# Designing a minibinder against a DUF695 protein

The target is a DUF695 domain-containing protein from Barnesiellaceae.

Target sequence: MFSNEWFAGESESDKGRIITRGRMFAENGNVSGAFRTRAEMQWKYKGETDGMPSADETEVIDRIMNLLTESLERSNIAILTAIHIGGRQALYVYYTQELQAFSGKVNELLGKLPSLPIQIGATEDPDWTDYKQMLKKFGINH

Starting binder sequence: LSSLSEFLDDDEAWRPDPEGGRFTVSFNGFDPEAIREIIEEVEEEYPDQLDNPAVRMLLEVLRGLLQ

Predicted complex (target, then binder):
Amino acid sequence: MFSNEWFAGESESDKGRIITRGRMFAENGNVSGAFRTRAEMQWKYKGETDGMPSADETEVIDRIMNLLTESLERSNIAILTAIHIGGRQALYVYYTQELQAFSGKVNELLGKLPSLPIQIGATEDPDWTDYKQMLKKFGINH
Amino acid sequence: LSSLSEFLDDDEAWRPDPEGGRFTVSFNGFDPEAIREIIEEVEEEYPDQLDNPAVRMLLEVLRGLLQ
């Protein structure tokens, strides 16, 4: 159902090095075509001078990923496709079939935690164009 | 959208993209009453914007935050 195959890649940005953890074959979970909305969740961490997270911040990034993604995927609300880390931010990229439910899970799981400054963004991407462009950028053919 | 504009002028608040339907909203200490006021303002003062995909997605996120 949901792929557990991942790749890691590096890129450069105007904010420095960006590490990408991308999910291969993520579109196999979207056979219905119902996951039409690309939803982003961003955490702005303090980071080190190169913009990469500290060890403690890396642990938070992983804890957020495990907590939120497990809930969203088990409930079939959203599919995690990538995490981009660098430039003092971690950006989680999901495709969701129900943006209101996605936002509700984020609030349910993260809204009561000690001051965690996050942002939610979204755009319609029914063809998963941004995901496909990410795969192309990192030379992933599947 | 004066109240919506003030909400969106936070450092990482979103702005509607009339051509792309993209938005971003900060989940940084939002007051549930402030969220309700924004939803009401959009629906009551700007009903012509309810067909805008960015506005519809904004409302979906805001309603989810009230769950």

Every structure here, and every verdict on whether a change helps, harms or spares binding, is computed rather than measured.

## 1. R22M

Arg22, on a binder strand, forms a salt bridge with the target's Glu40. Does R22M damage binding?

Result: It doesn't; predicted binding is stable. Met22 only grazes the target's Thr123, and the binder shifts position. The salt bridge seems dispensable, but with nothing gained, we keep the starting design.

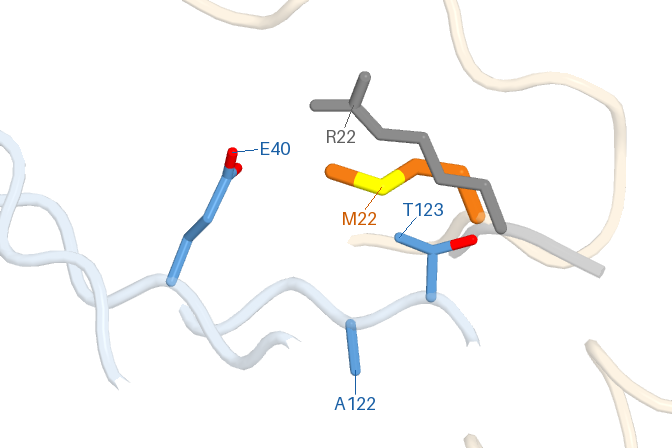
R22M beside target Glu40, Ala122 and Thr123, with the old side chain gray, the new one orange and target residues blue. Here and below, any dashes link polar atoms that lie close in one sampled model; a bond that most other predictions lack is treated as absent in the text.

## 2. E60R

Glu60, on a binder helix, rests against the target's Leu99 and Gln100. True or false: the E60R variant and the starting design bind about equally?

Result: True, as modelled. Arg60 keeps Gln100 but leaves Leu99. The binder shifts, bringing its Trp14 against target Ile18, His84 and Gln89 while its Phe27 loses packing with target Ile118. These changes may cancel out. Glu60 stays.

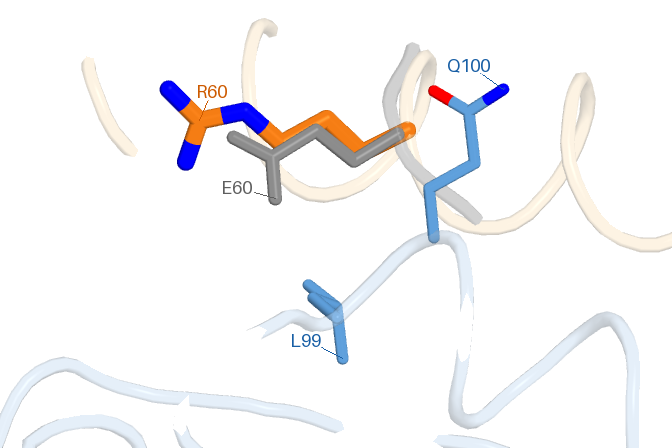
E60R beside target Leu99 and Gln100.

## 3. V25H, M57F and Q67L

The binder's strand residue Val25 shares a backbone hydrogen bond with target Ile120. Its helical Met57 lies against target Leu99, Ala122, Thr123 and Glu124, and its terminal Gln67 brushes target Gln100, Gly104 and Asn107. What is the net effect of V25H, M57F and Q67L?

Result: A net loss in predicted binding. No reliable bound arrangement emerges, so we have no new contacts to inspect. A ring at 25 or 57 may fit poorly, but we cannot single out one replacement.

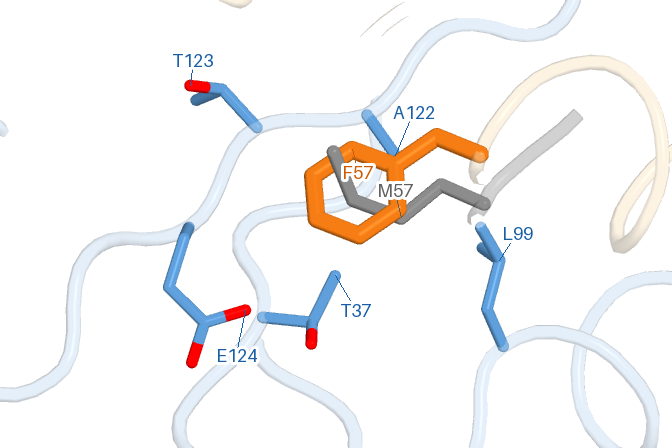
M57F among target Thr37, Leu99, Ala122, Thr123 and Glu124.

## 4. F23H

Phe23, on the binder strand, sits against the target's Ala122 and pairs with its backbone. Is binding diminished in the F23H variant?

Result: Yes, predicted binding is diminished, and the binder's placement becomes uncertain. Histidine can make the same backbone bond, so the loss probably comes from its smaller, more polar ring.

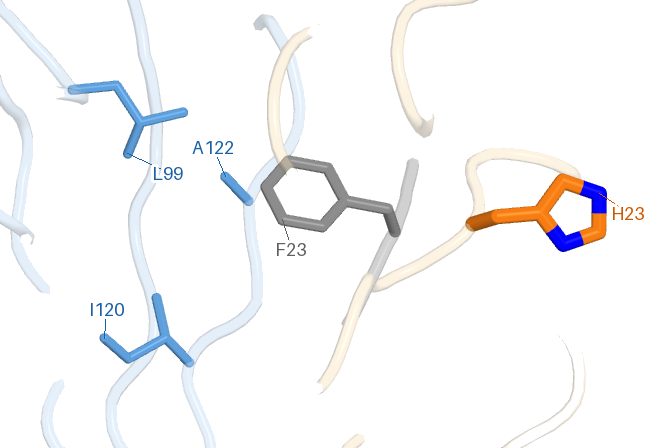
F23H overlaid on the earlier pose, near target Leu99, Ile120 and Ala122.

## 5. V61D

The binder's helical Val61 nestles against target Leu99, Ser103 and Ile120, and its backbone hydrogen-bonds to Ser103. Could V61D cost the binder some of its grip?

Result: Yes, the modelled grip loosens greatly, leaving no trustworthy picture of the complex. Aspartate would have to shed water to enter a largely hydrophobic site, a likely source of the penalty.

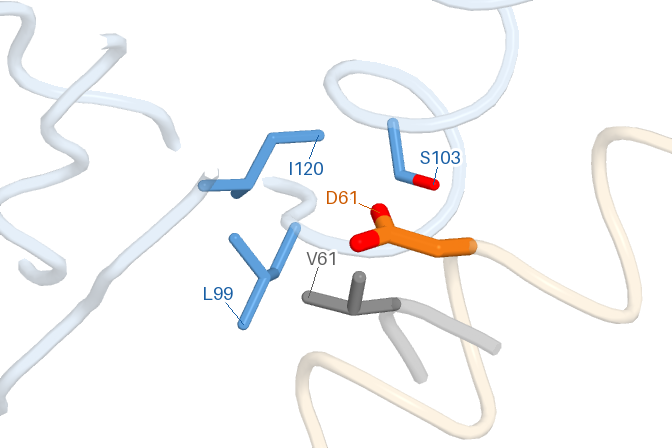
V61D overlaid on the earlier pose, near target Leu99, Ser103 and Ile120.

## 6. R22N, E60Y and V61Y

Binder Arg22 pairs with target Glu40, while binder Glu60 and Val61 together cover target Leu99, Gln100, Ser103 and Ile120. Do R22N, E60Y and V61Y damage binding?

Result: They do; computed binding suffers, and the binder finds no dependable position. Neighboring tyrosines might crowd the target helix or bury a hydroxyl without a partner, though their effects cannot be separated from that of R22N.

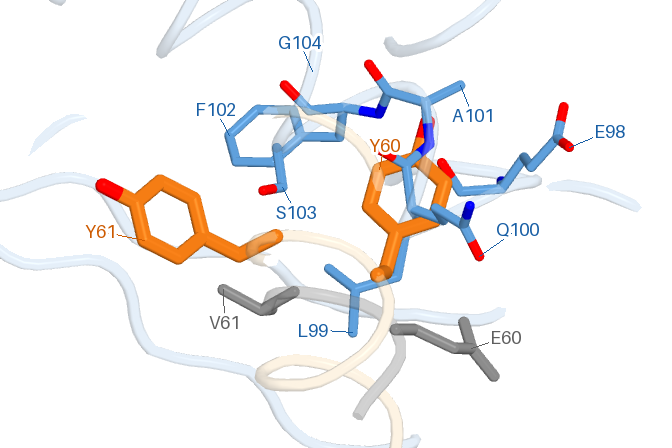
V61Y and E60Y overlaid on the earlier pose, along target Glu98 to Gly104.

## 7. F27Q

Phe27, on the binder strand, contacts target Asn107 and Ile118 and pairs with the latter's backbone. True or false: the F27Q variant binds about as well as the best design so far?

Result: False; it is predicted to bind far worse, with no clear docking position. Glutamine offers a flexible, polar chain in place of a broad hydrophobic face, which probably suits Ile118 poorly.

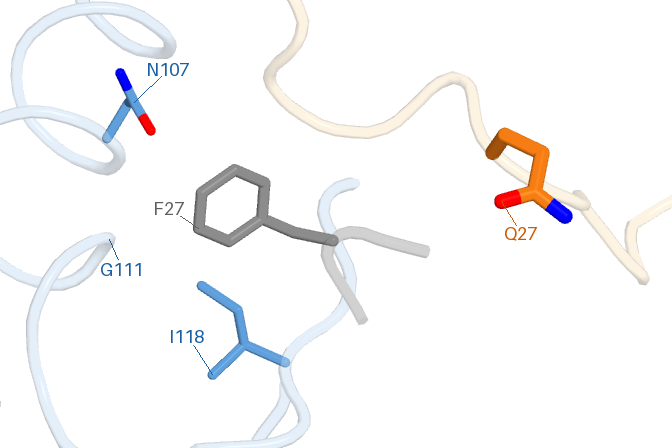
F27Q overlaid on the earlier pose, near target Asn107, Gly111 and Ile118.

## 8. E12K, R22E and F27W

The binder's loop residue Glu12 has no lasting target contact, its Arg22 bridges to target Glu40, and its Phe27 meets target Asn107 and Ile118. What is the net effect of E12K, R22E and F27W?

Result: No net effect is predicted, so the starting design stays. Lys12 remains free, and Glu22 leans on target Thr123. Trp27 keeps both the packing and the backbone bond with Ile118, while binder Phe30 picks up Asn107. In this company, at least, another aromatic ring appears to serve at 27.

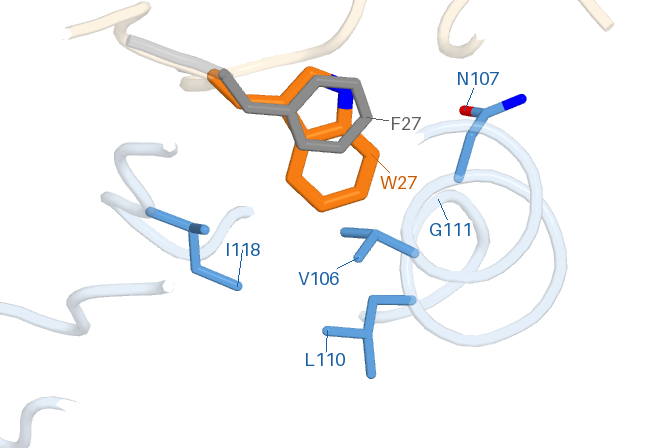
F27W among target Val106, Asn107, Leu110, Gly111 and Ile118.

## 9. V25F, E60R and G64S

Binder Val25 pairs with target Ile120. On the binder helix, Glu60 meets target Leu99 and Gln100, and Gly64 skims target Gln100, Ser103, Gly104 and Asn107. Is binding diminished by V25F, E60R and G64S?

Result: Yes, predicted binding falls sharply, and the complex is poorly defined. E60R alone is tolerated in this background, so suspicion falls on the added bulk at 25, 64 or both.

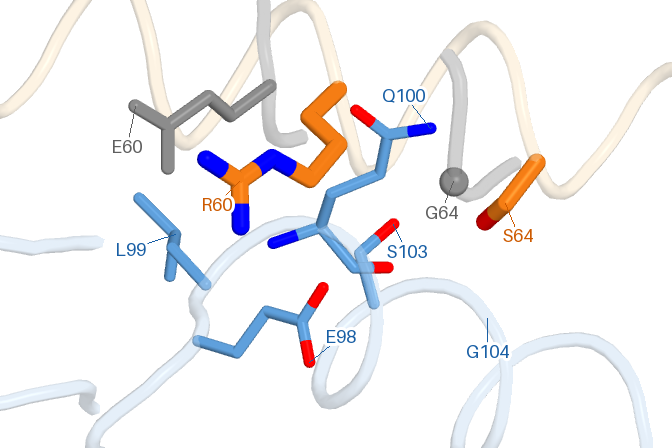
E60R and G64S overlaid on the earlier pose, near target Leu99, Gln100, Ser103 and Gly104.

## 10. V25S

Binder Val25 holds target Ile120 through a bond between their backbones. Could V25S cost the binder some grip?

Result: Yes, the computed grip is much looser, and no convincing bound position remains. Contacts alone don't explain this, since serine has the same backbone. Valine's branched, hydrophobic side chain favors strands and may help hold this one in shape.

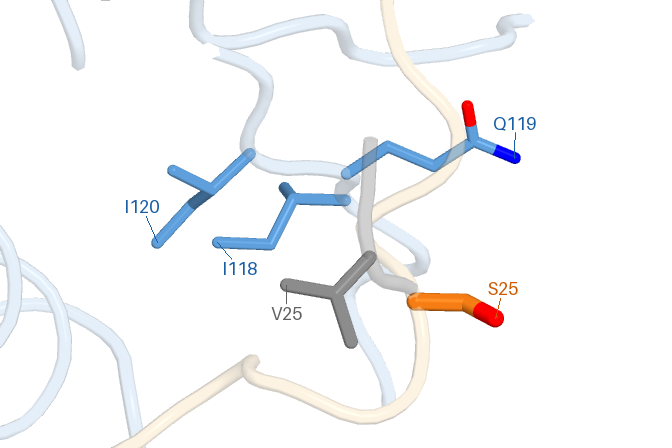
V25S overlaid on the earlier pose, beside target Ile118, Gln119 and Ile120.

## 11. L1M, P53E and V61F

Neither the binder's terminal Leu1 nor its helical Pro53 touches the target consistently; its Val61 meets target Leu99, Ser103 and Ile120. Do L1M, P53E and V61F damage binding?

Result: They don't; predicted binding improves, and this becomes the best design so far. Phe61 keeps valine's contacts and also reaches target Phe102. Glu53 lies against target Glu124 despite their like charges, and Met1 has no steady partner.

Elsewhere, binder Phe7 gains target Gln42, Leu91 and Gln119, while binder Thr24, Met57 and Arg63 lose packing with target Gln119, Ala122 and Gln100, respectively. Fuller hydrophobic packing at 61 is a plausible cause, but no replacement is isolated. All three carry forward.

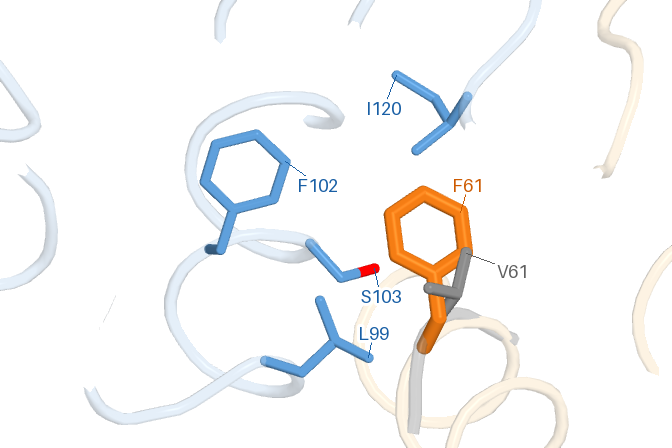
V61F among target Leu99, Phe102, Ser103 and Ile120.

## 12. T24A

Thr24, on the binder strand, now only brushes target Gln119, Ile120 and Gly121. True or false: the T24A variant and the best design so far bind about equally?

Result: False; the variant is predicted to bind far better, and T24A carries forward. Ala24 merely grazes Ile120 and Gly121, so local contacts don't explain the gain. Farther away, binder Met1, Ser3 and Leu4 settle onto target Gln89, Leu91 and Arg38, respectively, as binder Phe7 gives up its recent contacts. Perhaps the smaller side chain leaves room for the binder's N-terminus to lie across the target's strands.

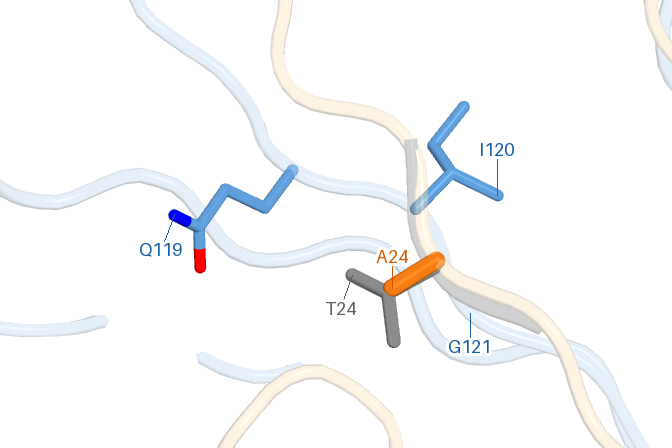
T24A beside target Gln119, Ile120 and Gly121.

## 13. L8D, N28D and E60R

In the binder's loops, Leu8 grazes target Gln119 and Asn28 now hydrogen-bonds to target Ser115. Binder Glu60 only lightly touches target Leu99 and Gln100. What is the net effect of L8D, N28D and E60R?

Result: A large net loss in predicted binding, with no reliable placement. The aspartates may disturb the loops or the bond to Ser115, but any of the three replacements could contribute.

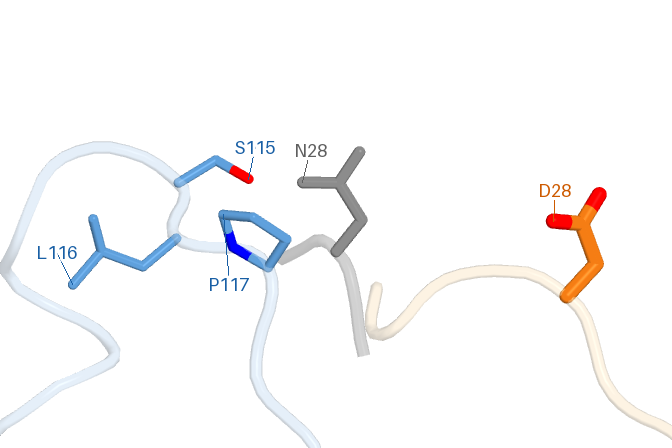
N28D overlaid on the earlier pose, beside target Ser115, Leu116 and Pro117.

## 14. F23R, E53A and L65G

Binder Phe23 rests on target Leu99 and Ala122, and binder Glu53 on target Glu124. The binder's helical Leu65 touches target Ser103 and bonds through its backbone to Ser103 and Asn107. Is binding diminished by F23R, E53A and L65G?

Result: Yes, modelled binding is greatly diminished, and the bound arrangement is unresolved. Any relief of repulsion at 53 is probably outweighed by a charge in a hydrophobic site at 23, a helix-loosening glycine at 65, or both.

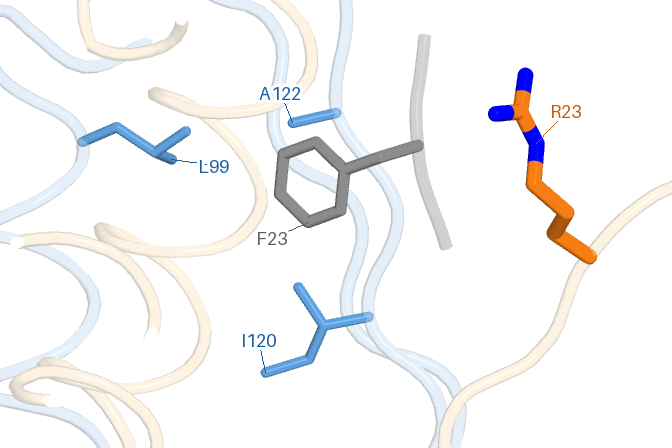
F23R overlaid on the earlier pose, near target Leu99, Ile120 and Ala122.

## 15. V25F

Binder Val25 still pairs with the backbone of target Ile120. Could V25F, on its own, cost the binder some grip?

Result: Yes, the predicted grip loosens severely. The backbone bond survives and binder Arg22 gains target Thr123, but binder Met1, Ser3 and Leu4 lose target Gln89, Leu91 and Arg38. With serine also failing here, position 25 seems to need a side chain both hydrophobic and compact.

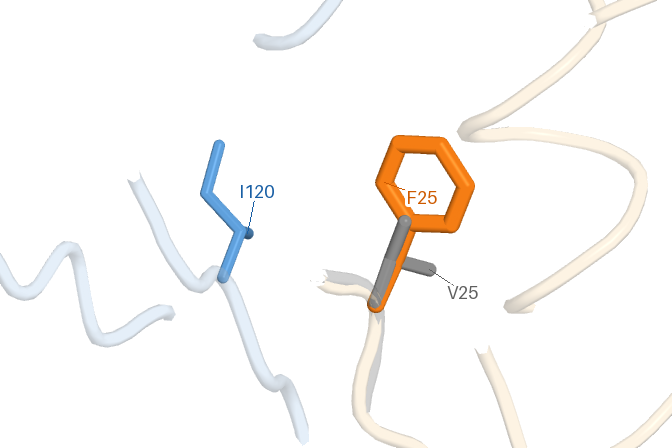
V25F beside target Ile120.

## 16. E60R

In the best design so far, binder Glu60 makes only glancing contact with target Leu99 and Gln100. Does E60R damage binding in this setting?

Result: It does; predicted binding suffers. Arg60 just brushes target Gln100 and Ser103. Binder Ser2, Leu8 and Arg22 gain contacts, but binder Ser3 loses target Leu91, and binder Leu4 loses target Arg38 and its backbone bond to target Glu40. A replacement that is neutral in the starting design may hurt here by unsettling the newly seated N-terminus.

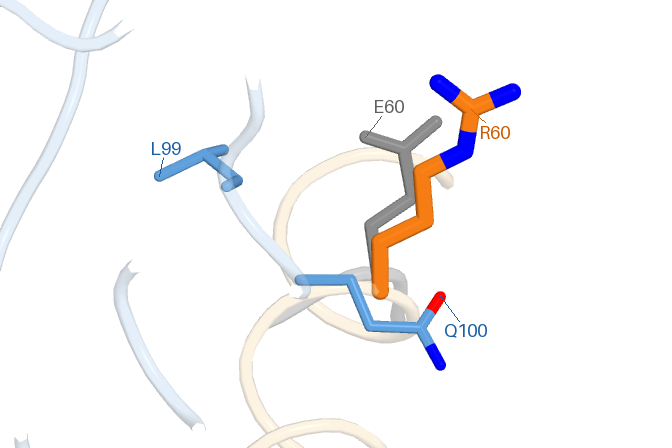
E60R near target Leu99 and Gln100.

## 17. E12A

Glu12 sits in a binder loop with no persistent target contact. True or false: the E12A variant and the best design so far bind about equally?

Result: False; the variant is expected to bind worse. Ala12 has no steady partner either. Binder Arg22 gains target Thr123, while binder Ser3, Leu4 and Phe30 lose target Leu91, Arg38 and Gly111. The effect is presumably indirect, and the contacts don't reveal how it travels.

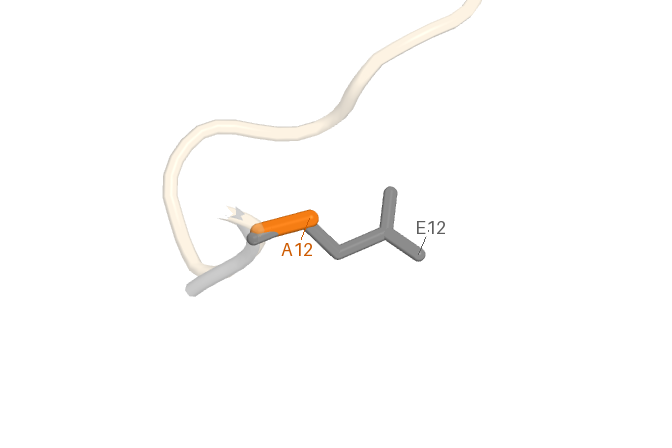
E12A, with no target residue close enough to be drawn.

## What does this target want from a binder?

The best design overall carries L1M, T24A, P53E and V61F. It is predicted to bind far better than the start, with a confidently modelled interface.

Final binder sequence: MSSLSEFLDDDEAWRPDPEGGRFAVSFNGFDPEAIREIIEEVEEEYPDQLDNEAVRMLLEFLRGLLQ

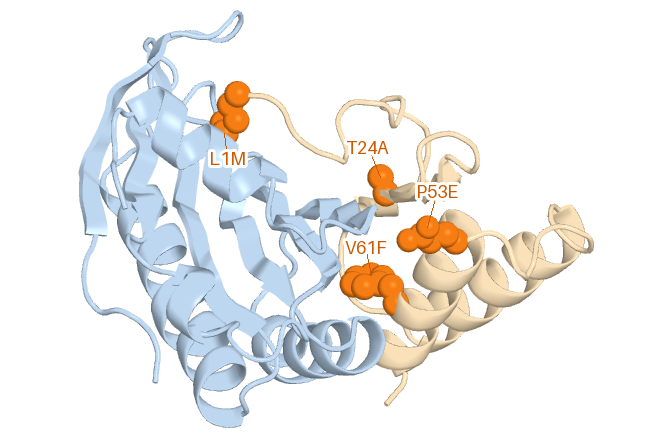
The final complex, with the target pale blue, the binder pale orange and the side chains that differ from the start as orange spheres.

The predictions favor a binder strand whose positions 23, 25 and 27 pair with the backbones of target Ala122, Ile120 and Ile118. They prefer phenylalanine at 23, a small alanine at 24, a compact hydrophobic valine at 25 and an aromatic ring at 27. A salt bridge from 22 appears optional.

On the binder helix, the favored design sets hydrophobic Met57 and Phe61 against target Leu99, with Phe61 also reaching target Phe102 and Ile120, although its benefit is seen only alongside L1M and P53E. The binder's N-terminus completes the interface, with Met1, Ser3 and Leu4 on the target strands around Arg38, Gln89 and Leu91.

The predictions argue against histidine at binder position 23, serine or phenylalanine at 25, glutamine at 27 and aspartate at 61. In the final design they also favor keeping Glu12 and Glu60: residues with little or no target contact may still matter to how the rest of the binder sits.